# A helical minibinder against a DUF2442 protein

The target is a DUF2442 domain-containing protein from Prolixibacteraceae, and the sequence shown may be just one domain of it. Its site consists mostly of loops and short helical stretches, mixing aromatic and aliphatic side chains with acidic ones. All structures and changes in binding described here come from computation, and none has been measured.

Target sequence: MKIVEEPIVDYQIKIAVTGTVILDNYKLQITFNDETKTIVDFESFLKNSQHPAIKKYLDKTNFRNFEIVDGNINWNDYDMIFPVEDLKKGQIS

Starting binder, 87 residues: MSVEELIDEAAELLIIIYSKIMKLEKKGVNVDEFVDDFDLYVWYVDQYVKHFEENKYNEKVKEKLKEKLSELIIDQEKLIKELEELQ

Modelled complex:
């Protein structure tokens, strides 16, 4: 008879983005790995920026050209990113 | 350098940039463009710190962050040099 205690691997399940649907203007419906969905509106963030490096995303072609990488929305190789927790809350800045 | 060390360096450079901008503003120099650059760099440091905190154990993400932080530091050093030329 054996008694083997497997170490309990404490998987800290990180909330992660699993999908997006592009809505009207600057809104994304974001689906997370817990299957919840949040609509995030990026318009105010983009319009309030004073710097061309961020303002270029007011061009909808640029805004829509993102990837889901490592469980987050990633514009142009970390050029514009937001914490996943903030996306989940719908509070970006 | 580690991600943490690069974050610390980027944050230290922000303090230097802010100080040099304020000195130029007191001399009556138009600093609007420099303030815009400063605000962008503050925003990037904040995003990269939060991204690091969300991905502490992801070596792929940490290597990418080292790359991005190193690029940011180079940009900050260029701005510091430009500000020093205007002192």
């Amino acid at each position: 008879m054996k008694i083997v205690e497997e170490p309990i691997v404490d998987y800290q399940i990180k909330i992660a983005v699993t999908g997006t649907v592009i809505l009207d203007n600057y809104k994304l419906q974001i689906t997370f790995n817990d299957e919840t969905k949040t609509i995030v509106d990026f318009e105010s963030f983009l319009k309030n920026s004073q710097h061309p490096a961020i303002k270029k995303y007011l061009d909808k072609t640029n805004f829509r050209n993102f990837e889901i990488v490592d469980g987050n929305i990633n514009w142009n190789d970390y050029d514009m990113i937001f914490p996943v927790e903030d996306l989940k809350k719908g509070q970006i800045s | 350098m580690s991600v943490e060390e690069l974050i610390d360096e980027a944050a230290e450079l922000l303090i230097i940039i802010y100080s040099k901008i304020m000195k130029l503003e007191k001399k009556g120099v138009n600093v609007d463009e420099f303030v815009d650059d400063f605000d962008l760099y503050v925003w990037y440091v904040d995003q990269y710190v939060k991204h690091f905190e969300e991905n502490k154990y992801n070596e792929k993400v940490k290597e990418k962050l080292k790359e991005k932080l190193s690029e940011l530091i180079i940009d900050q050093e260029k701005l510091i040099k430009e500000l020093e030329e205007l002192q």

The binder meets the site with its second and third helices and the loop between them. Each mutant is made from the running best and compared with it, beginning with the starting design.

## The second helix and its aromatic residues

What happens when Trp43Met is made in the binder's second helix? The mutant ranks far lower. Trp43 lies against the target's Phe45, Ile54, Met80 and Phe82 and hydrogen-bonds to the backbone of Ser93. With methionine, no reliable bound arrangement emerges. Methionine is hydrophobic too, but probably cannot replace a broad, rigid ring that also donates a hydrogen bond.

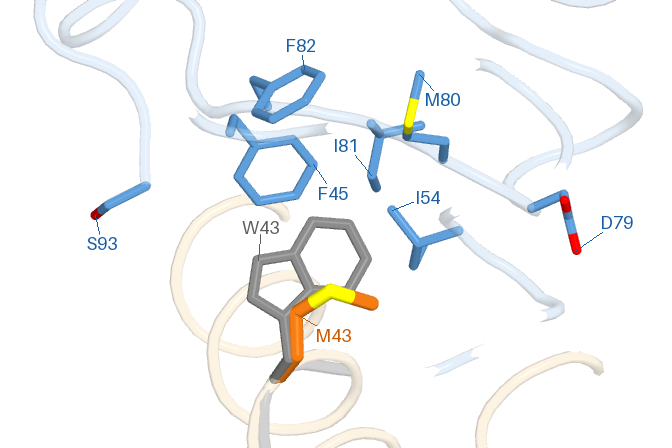
Trp43Met superposed near the target's Phe45, Ile54, Met80, Phe82 and Ser93, with the old side chain gray, the new one orange and target residues blue. These views use one predicted model apiece and draw its polar contacts as dashes; the text counts only contacts that most of the models share.

How does the binder fare with Leu40Phe, Gln47Leu and His51Asn in the second helix and Lys60Val in the third? The modelled interaction gets much weaker. Binder Leu40 had rested on the target's His51, Ala53 and Ile54, while the binder's own His51 touched Ile81 and hydrogen-bonded to Tyr78. Positions 47 and 60 contributed little contact. The binder now sits differently, with none of the new residues holding the target, and no one substitution can be blamed.

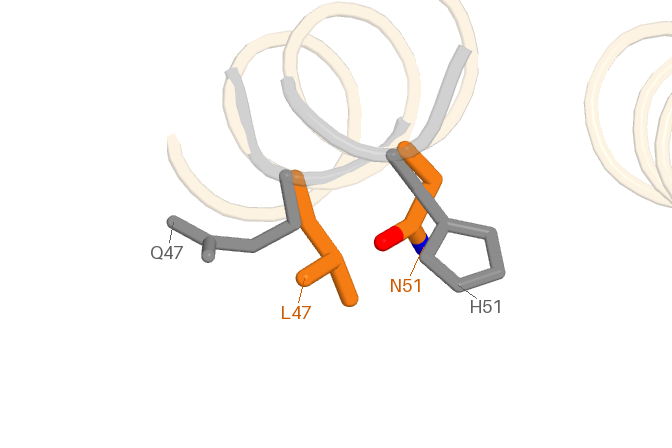
His51Asn and Gln47Leu in superposed binders, with no target residues drawn.

What about Asp37Gln, Tyr44Phe, Tyr48Leu and His51Asn, all in the second helix? The predicted effect is strongly negative. The original residues hydrogen-bond to the target's His51, the Asp79 backbone, the Tyr78 backbone and Tyr78, respectively. The mutant has no dependable placement, perhaps because both tyrosine hydroxyls disappear while the other two bonding groups are altered.

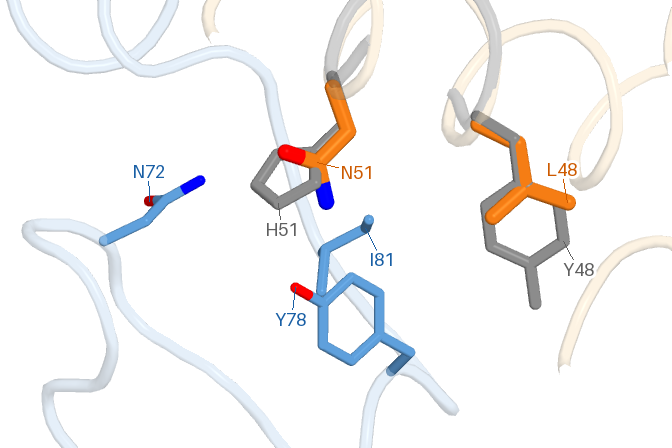
His51Asn and Tyr48Leu superposed near the target's Asn72, Tyr78 and Ile81.

## The middle and end of the second helix

Does Glu54Asp, which shortens a side chain at the end of this helix, make a difference? It scores far below the running best. Glu54 lies along the target's Pro83 and Val84 and hydrogen-bonds to the backbone of Val84 and Glu85. Aspartate keeps the charge but touches Lys14 instead, suggesting that reach matters. Binder Asn58 and Lys60 find new partners, while Asp37 and His51 lose hydrogen bonds and Val61 leaves the target's Asp70.

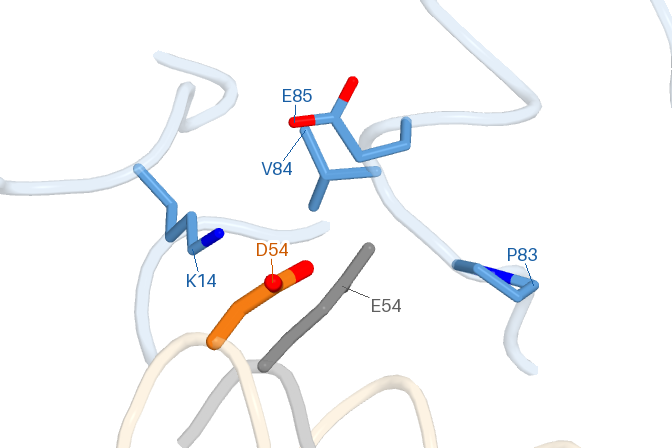
Glu54Asp with the target's Lys14, Pro83, Val84 and Glu85.

What comes of combining Asp36Ser, Trp43His, Tyr48Trp and Lys50Arg? The combination is predicted to be very harmful. Of tryptophan's partners, His43 retains only the target's Phe45, and Trp48 merely grazes Tyr78, where tyrosine had both packed and hydrogen-bonded. Position 36 stays marginal. Arg50 adds a salt bridge to the target's Asp86 and binder Gln47 settles against Pro83, but these gains apparently cannot cover the losses.

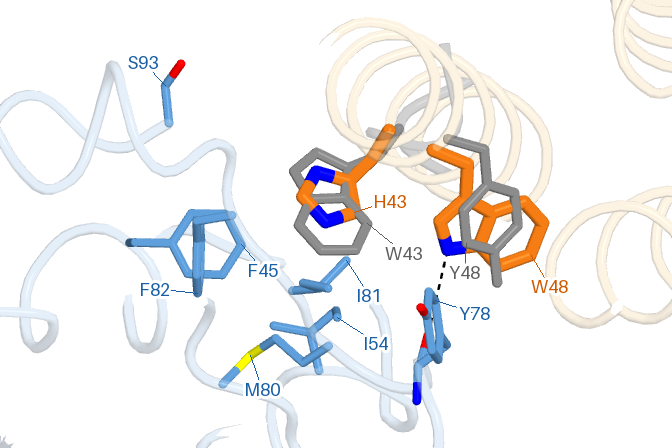
Trp43His and Tyr48Trp among the target's Phe45, Ile54, Tyr78, Met80 and Phe82.

And if Tyr44Leu and Lys50Arg are joined by Asn55Gly in the loop and Val61Lys in the third helix? This mutant ranks much lower. Tyr44 had hydrogen-bonded to the target's Asp79 backbone and Asn55 to Lys14, while Lys50 touched Pro83 and Val61 touched Asp70. Leucine and glycine have no side-chain groups for such bonds, which may matter, but the new complex is too uncertain to apportion the damage.

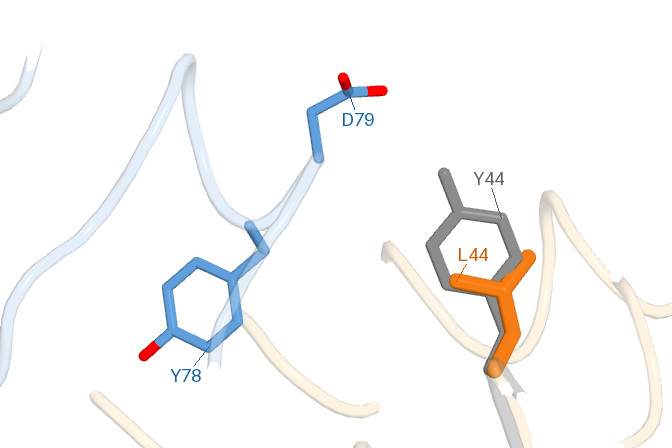
Tyr44Leu superposed beside the target's Tyr78 and Asp79.

How does another aromatic residue do at position 43, in Trp43Tyr? The modelled interaction becomes far weaker, and no trustworthy placement is found. Tyrosine has a ring and a hydrogen-bond donor, but the ring is smaller and the donor points elsewhere. It probably cannot both fill the target's hydrophobic patch and reach Ser93 as tryptophan does.

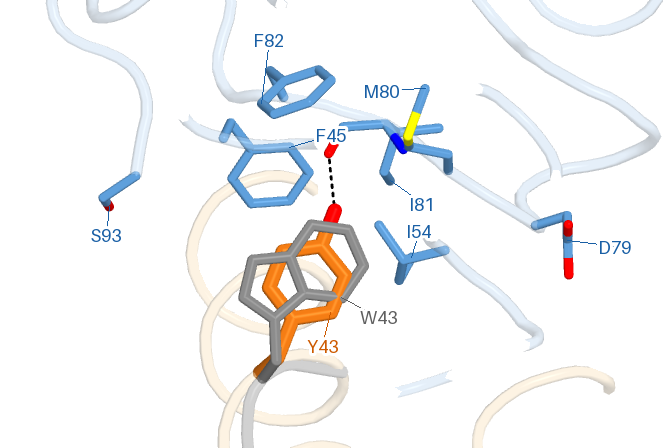
Trp43Tyr with the target's Phe45, Ile54, Met80, Phe82 and Ser93.

What do Phe34Gln, Trp43Phe, Tyr44Arg and Tyr48Arg do together? The mutant scores below the running best. Position 34 stays off the target, and Phe43 holds only Phe45. The arginines preserve the tyrosines' hydrogen bonds to the target backbone, and salt bridges form from Arg44 to Asp79 and from binder Lys68 to Asp77. Packing on the target's Tyr78 and Ile81 thins out, however. Polar contacts may cushion the loss of aromatic surface without making up for it.

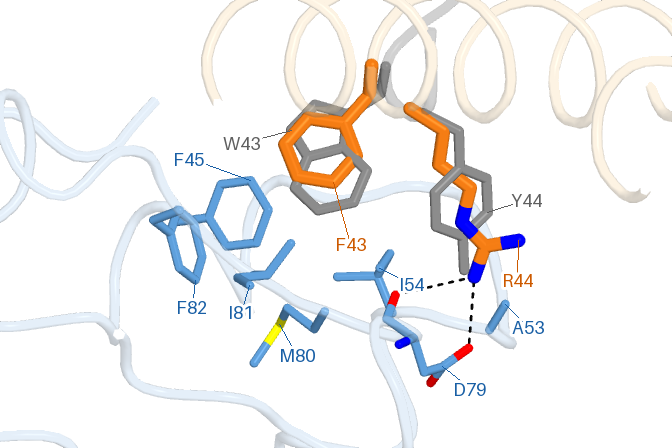
Trp43Phe and Tyr44Arg with the target's Phe45, Ile54, Asp79 and Phe82.

Binder Glu54 is acidic, so what follows from the uncharged Glu54Met? The predicted effect is large and negative. Methionine removes the like-charge pairing with the target's Glu85, packs against Val84 and Glu85, and bonds to Lys14 through its own backbone. But glutamate's hydrogen bonds to the target backbone vanish, and binder Tyr48 lets go of Tyr78. Taken with the aspartate mutant, this suggests that the position needs both length and a hydrogen-bond acceptor.

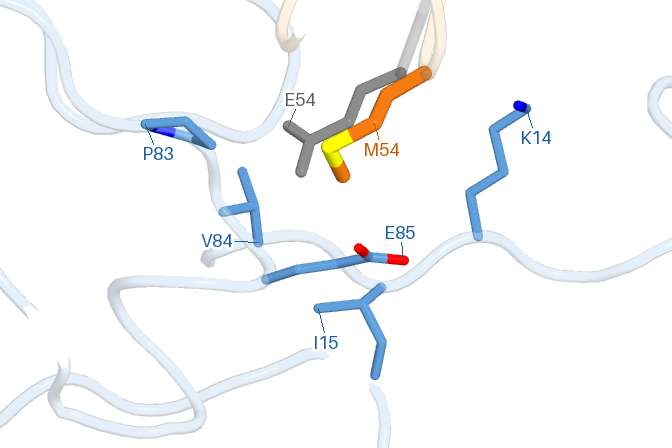
Glu54Met with the target's Lys14, Pro83, Val84 and Glu85.

Where does the compact, branched side chain of Trp43Val leave the design? It ranks far lower, without a well-defined complex. Valine is likely too short to span the patch from the target's Phe45 to Phe82, and its side chain offers nothing to the Ser93 backbone.

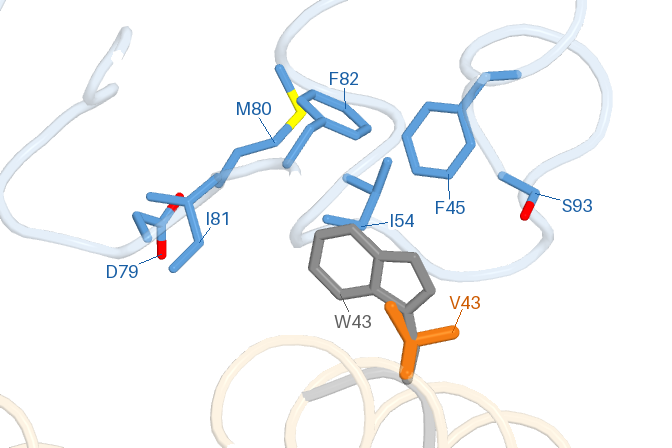
Trp43Val superposed near the target's Phe45, Ile54, Met80, Phe82 and Ser93.

## The face along target residues 79 to 86

One helical turn past the tryptophan, what does Gln47Lys do? It is predicted to be helpful, and the mutant becomes the running best. Glutamine only brushed the target, whereas lysine lies against Phe82 and Pro83 and hydrogen-bonds to the Ser93 backbone. Its long carbon chain and charged tip plausibly suit a hydrophobic surface bordered by backbone oxygens. The gain comes even though binder Asp37 loses its bond to the target's His51 and Leu40 slips off Ile54.

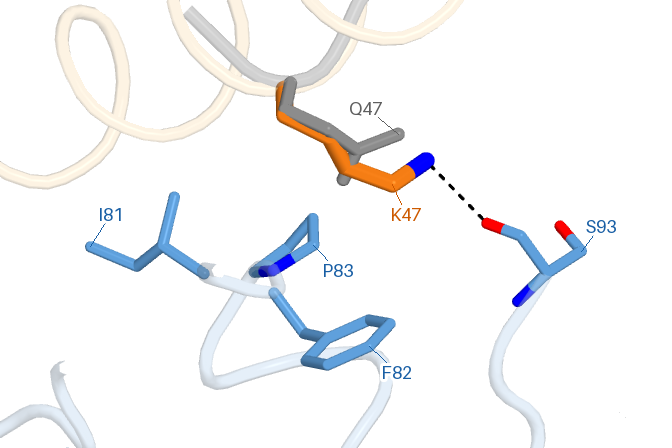
Gln47Lys with the target's Ile81, Phe82, Pro83 and Ser93.

With Lys47 in place, how does Tyr44Leu fare alone? It scores well below the running best, by a large margin. Tyrosine packs against the target's Asp79 and hydrogen-bonds to its backbone, while leucine hardly reaches it. Binder Lys47 also loses Phe82, although Tyr48 gains Ile81. A long side chain with a polar end seems to be what this position needs.

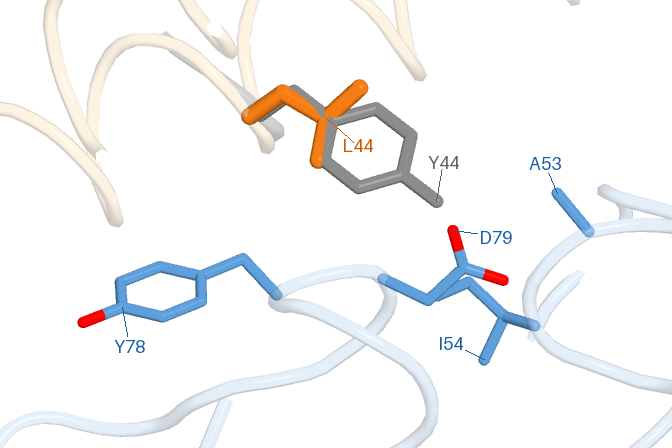
Tyr44Leu with the target's Ala53, Ile54, Tyr78 and Asp79.

What is the effect of Leu40Phe, Trp43Glu, Glu54Leu and, in the third helix, Lys68Phe? The modelled interaction weakens sharply. The binder shifts position, and all these sites lose their partners, including the target's His51 for Leu40 and Asp77 and Tyr78 for Lys68. Since Trp43 and Glu54 each proved sensitive alone, their removal is a likely cause, leaving the other substitutions hard to judge.

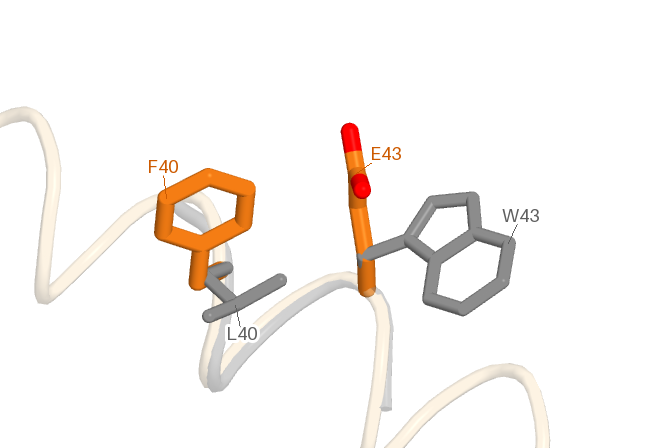
Trp43Glu and Leu40Phe in superposed binders, with no target residues drawn.

How about Lys50Arg and His51Val in the second helix, with Glu63Ala and Lys66Arg in the third? The mutant ranks higher and carries all four forward as the running best. Arg50 keeps its contact with the target's Pro83 and adds salt bridges to Glu85 and Asp86. Val51 gives up histidine's hold on Tyr78 but stays on Ile81, which binder Tyr48 now touches too, and binder Lys60 pairs with Asp70. Positions 63 and 66 have no lasting target contact. The salt bridges are a plausible benefit, but Lys50Arg also appeared in two mutants that ranked far lower and is never tested alone.

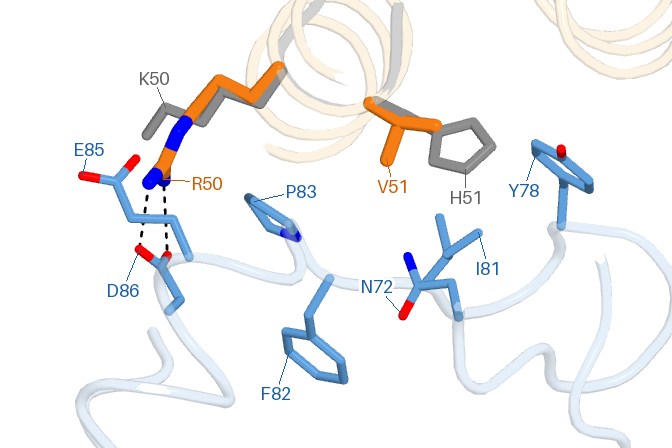
His51Val and Lys50Arg with the target's Tyr78, Ile81, Pro83, Glu85 and Asp86.

## The third helix and its neighbours

Does Leu65Val in the third helix matter? It is predicted to be harmless but no help, so leucine stays. Leu65 rests on the target's Tyr78, which the shorter valine scarcely reaches. Binder Tyr48, Lys64 and Lys68 also surround that ring, which may make this contact dispensable.

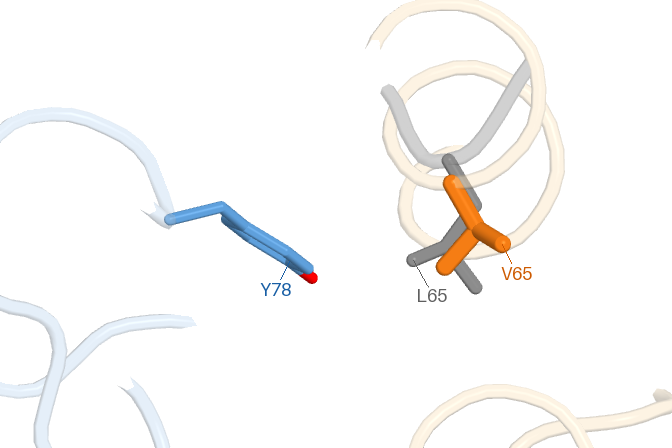
Leu65Val beside the target's Tyr78.

What results from Trp43Val, Tyr44Asn, Glu54Ile and Lys68Arg together? The predicted effect is heavily negative. The binder adopts another orientation, in which these positions no longer engage the target's hydrophobic patch, Asp79, Val84 or Asp77. Trp43Val was already very damaging alone, so the result says little about the conservative Lys68Arg.

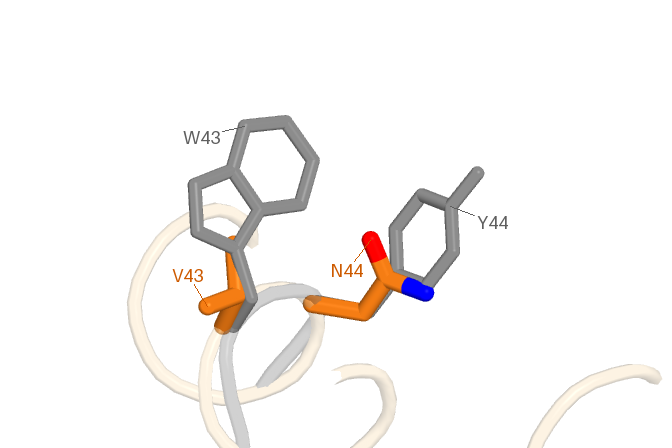
Trp43Val and Tyr44Asn in superposed binders, with no target residues drawn.

And what of the polar substitution Val61Asn in the third helix? The mutant ranks about level with the running best, which keeps valine. Packing on the target's Asp70 is exchanged for a hydrogen bond to Tyr78, while binder Trp43 loses Met80 and Lys68 loses its bond to the Asp77 backbone. The gains and losses may simply cancel.

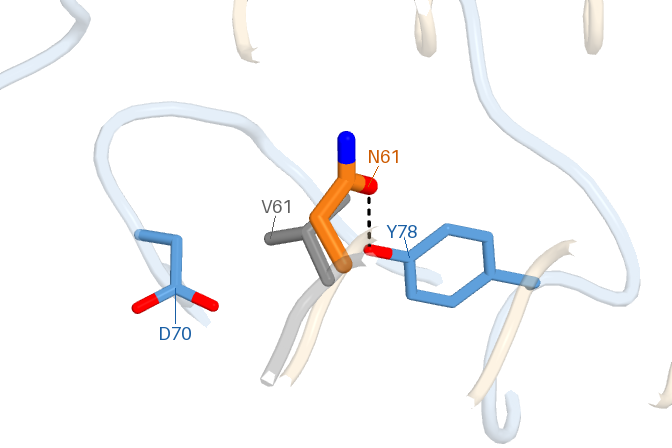
Val61Asn with the target's Asp70 and Tyr78.

## The whole interface

The best design overall carries Gln47Lys, Lys50Arg, His51Val, Glu63Ala and Lys66Arg. It ranks far above the starting design, and its interface is predicted with confidence.

Final binder: MSVEELIDEAAELLIIIYSKIMKLEKKGVNVDEFVDDFDLYVWYVDKYVRVFEENKYNEKVKAKLREKLSELIIDQEKLIKELEELQ

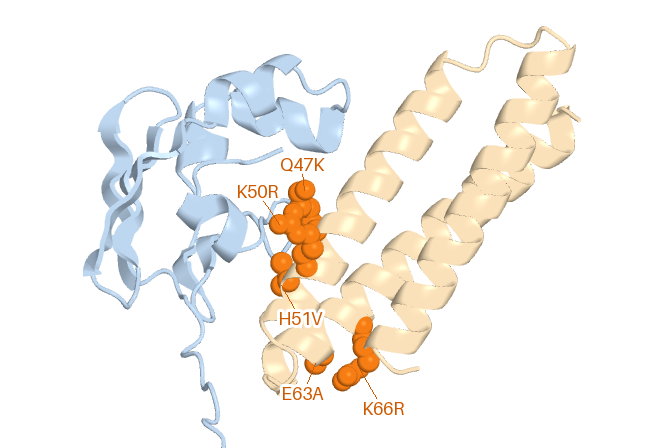
The final complex, with the target pale blue, the binder pale orange and side chains that differ from the start as orange spheres.

What does this target want from a binder? The predictions favor a second helix anchored by tryptophan at 43, covering the target's Phe45, Ile54, Met80 and Phe82 and bonding to Ser93. They also favor side chains long enough to hydrogen-bond to exposed target backbone: tyrosine at 44 for Asp79, lysine at 47 for Ser93, and glutamate at 54 for Val84 and Glu85, despite the neighbouring negative charge.

Support is less direct for tyrosine at 48 against the target's Tyr78, arginine at 50 facing Glu85 and Asp86, and valine at 51 on Ile81, since these were only changed in groups. On the third helix, lysines at 60, 64 and 68 complement the target's Asp70 and Asp77, while positions 61 and 65 tolerate the alternatives tried.

The predictions argue against smaller side chains at 43, even aromatic ones, against shortening Glu54, and against trading the polar ends of Tyr44 or Glu54 for purely hydrophobic groups.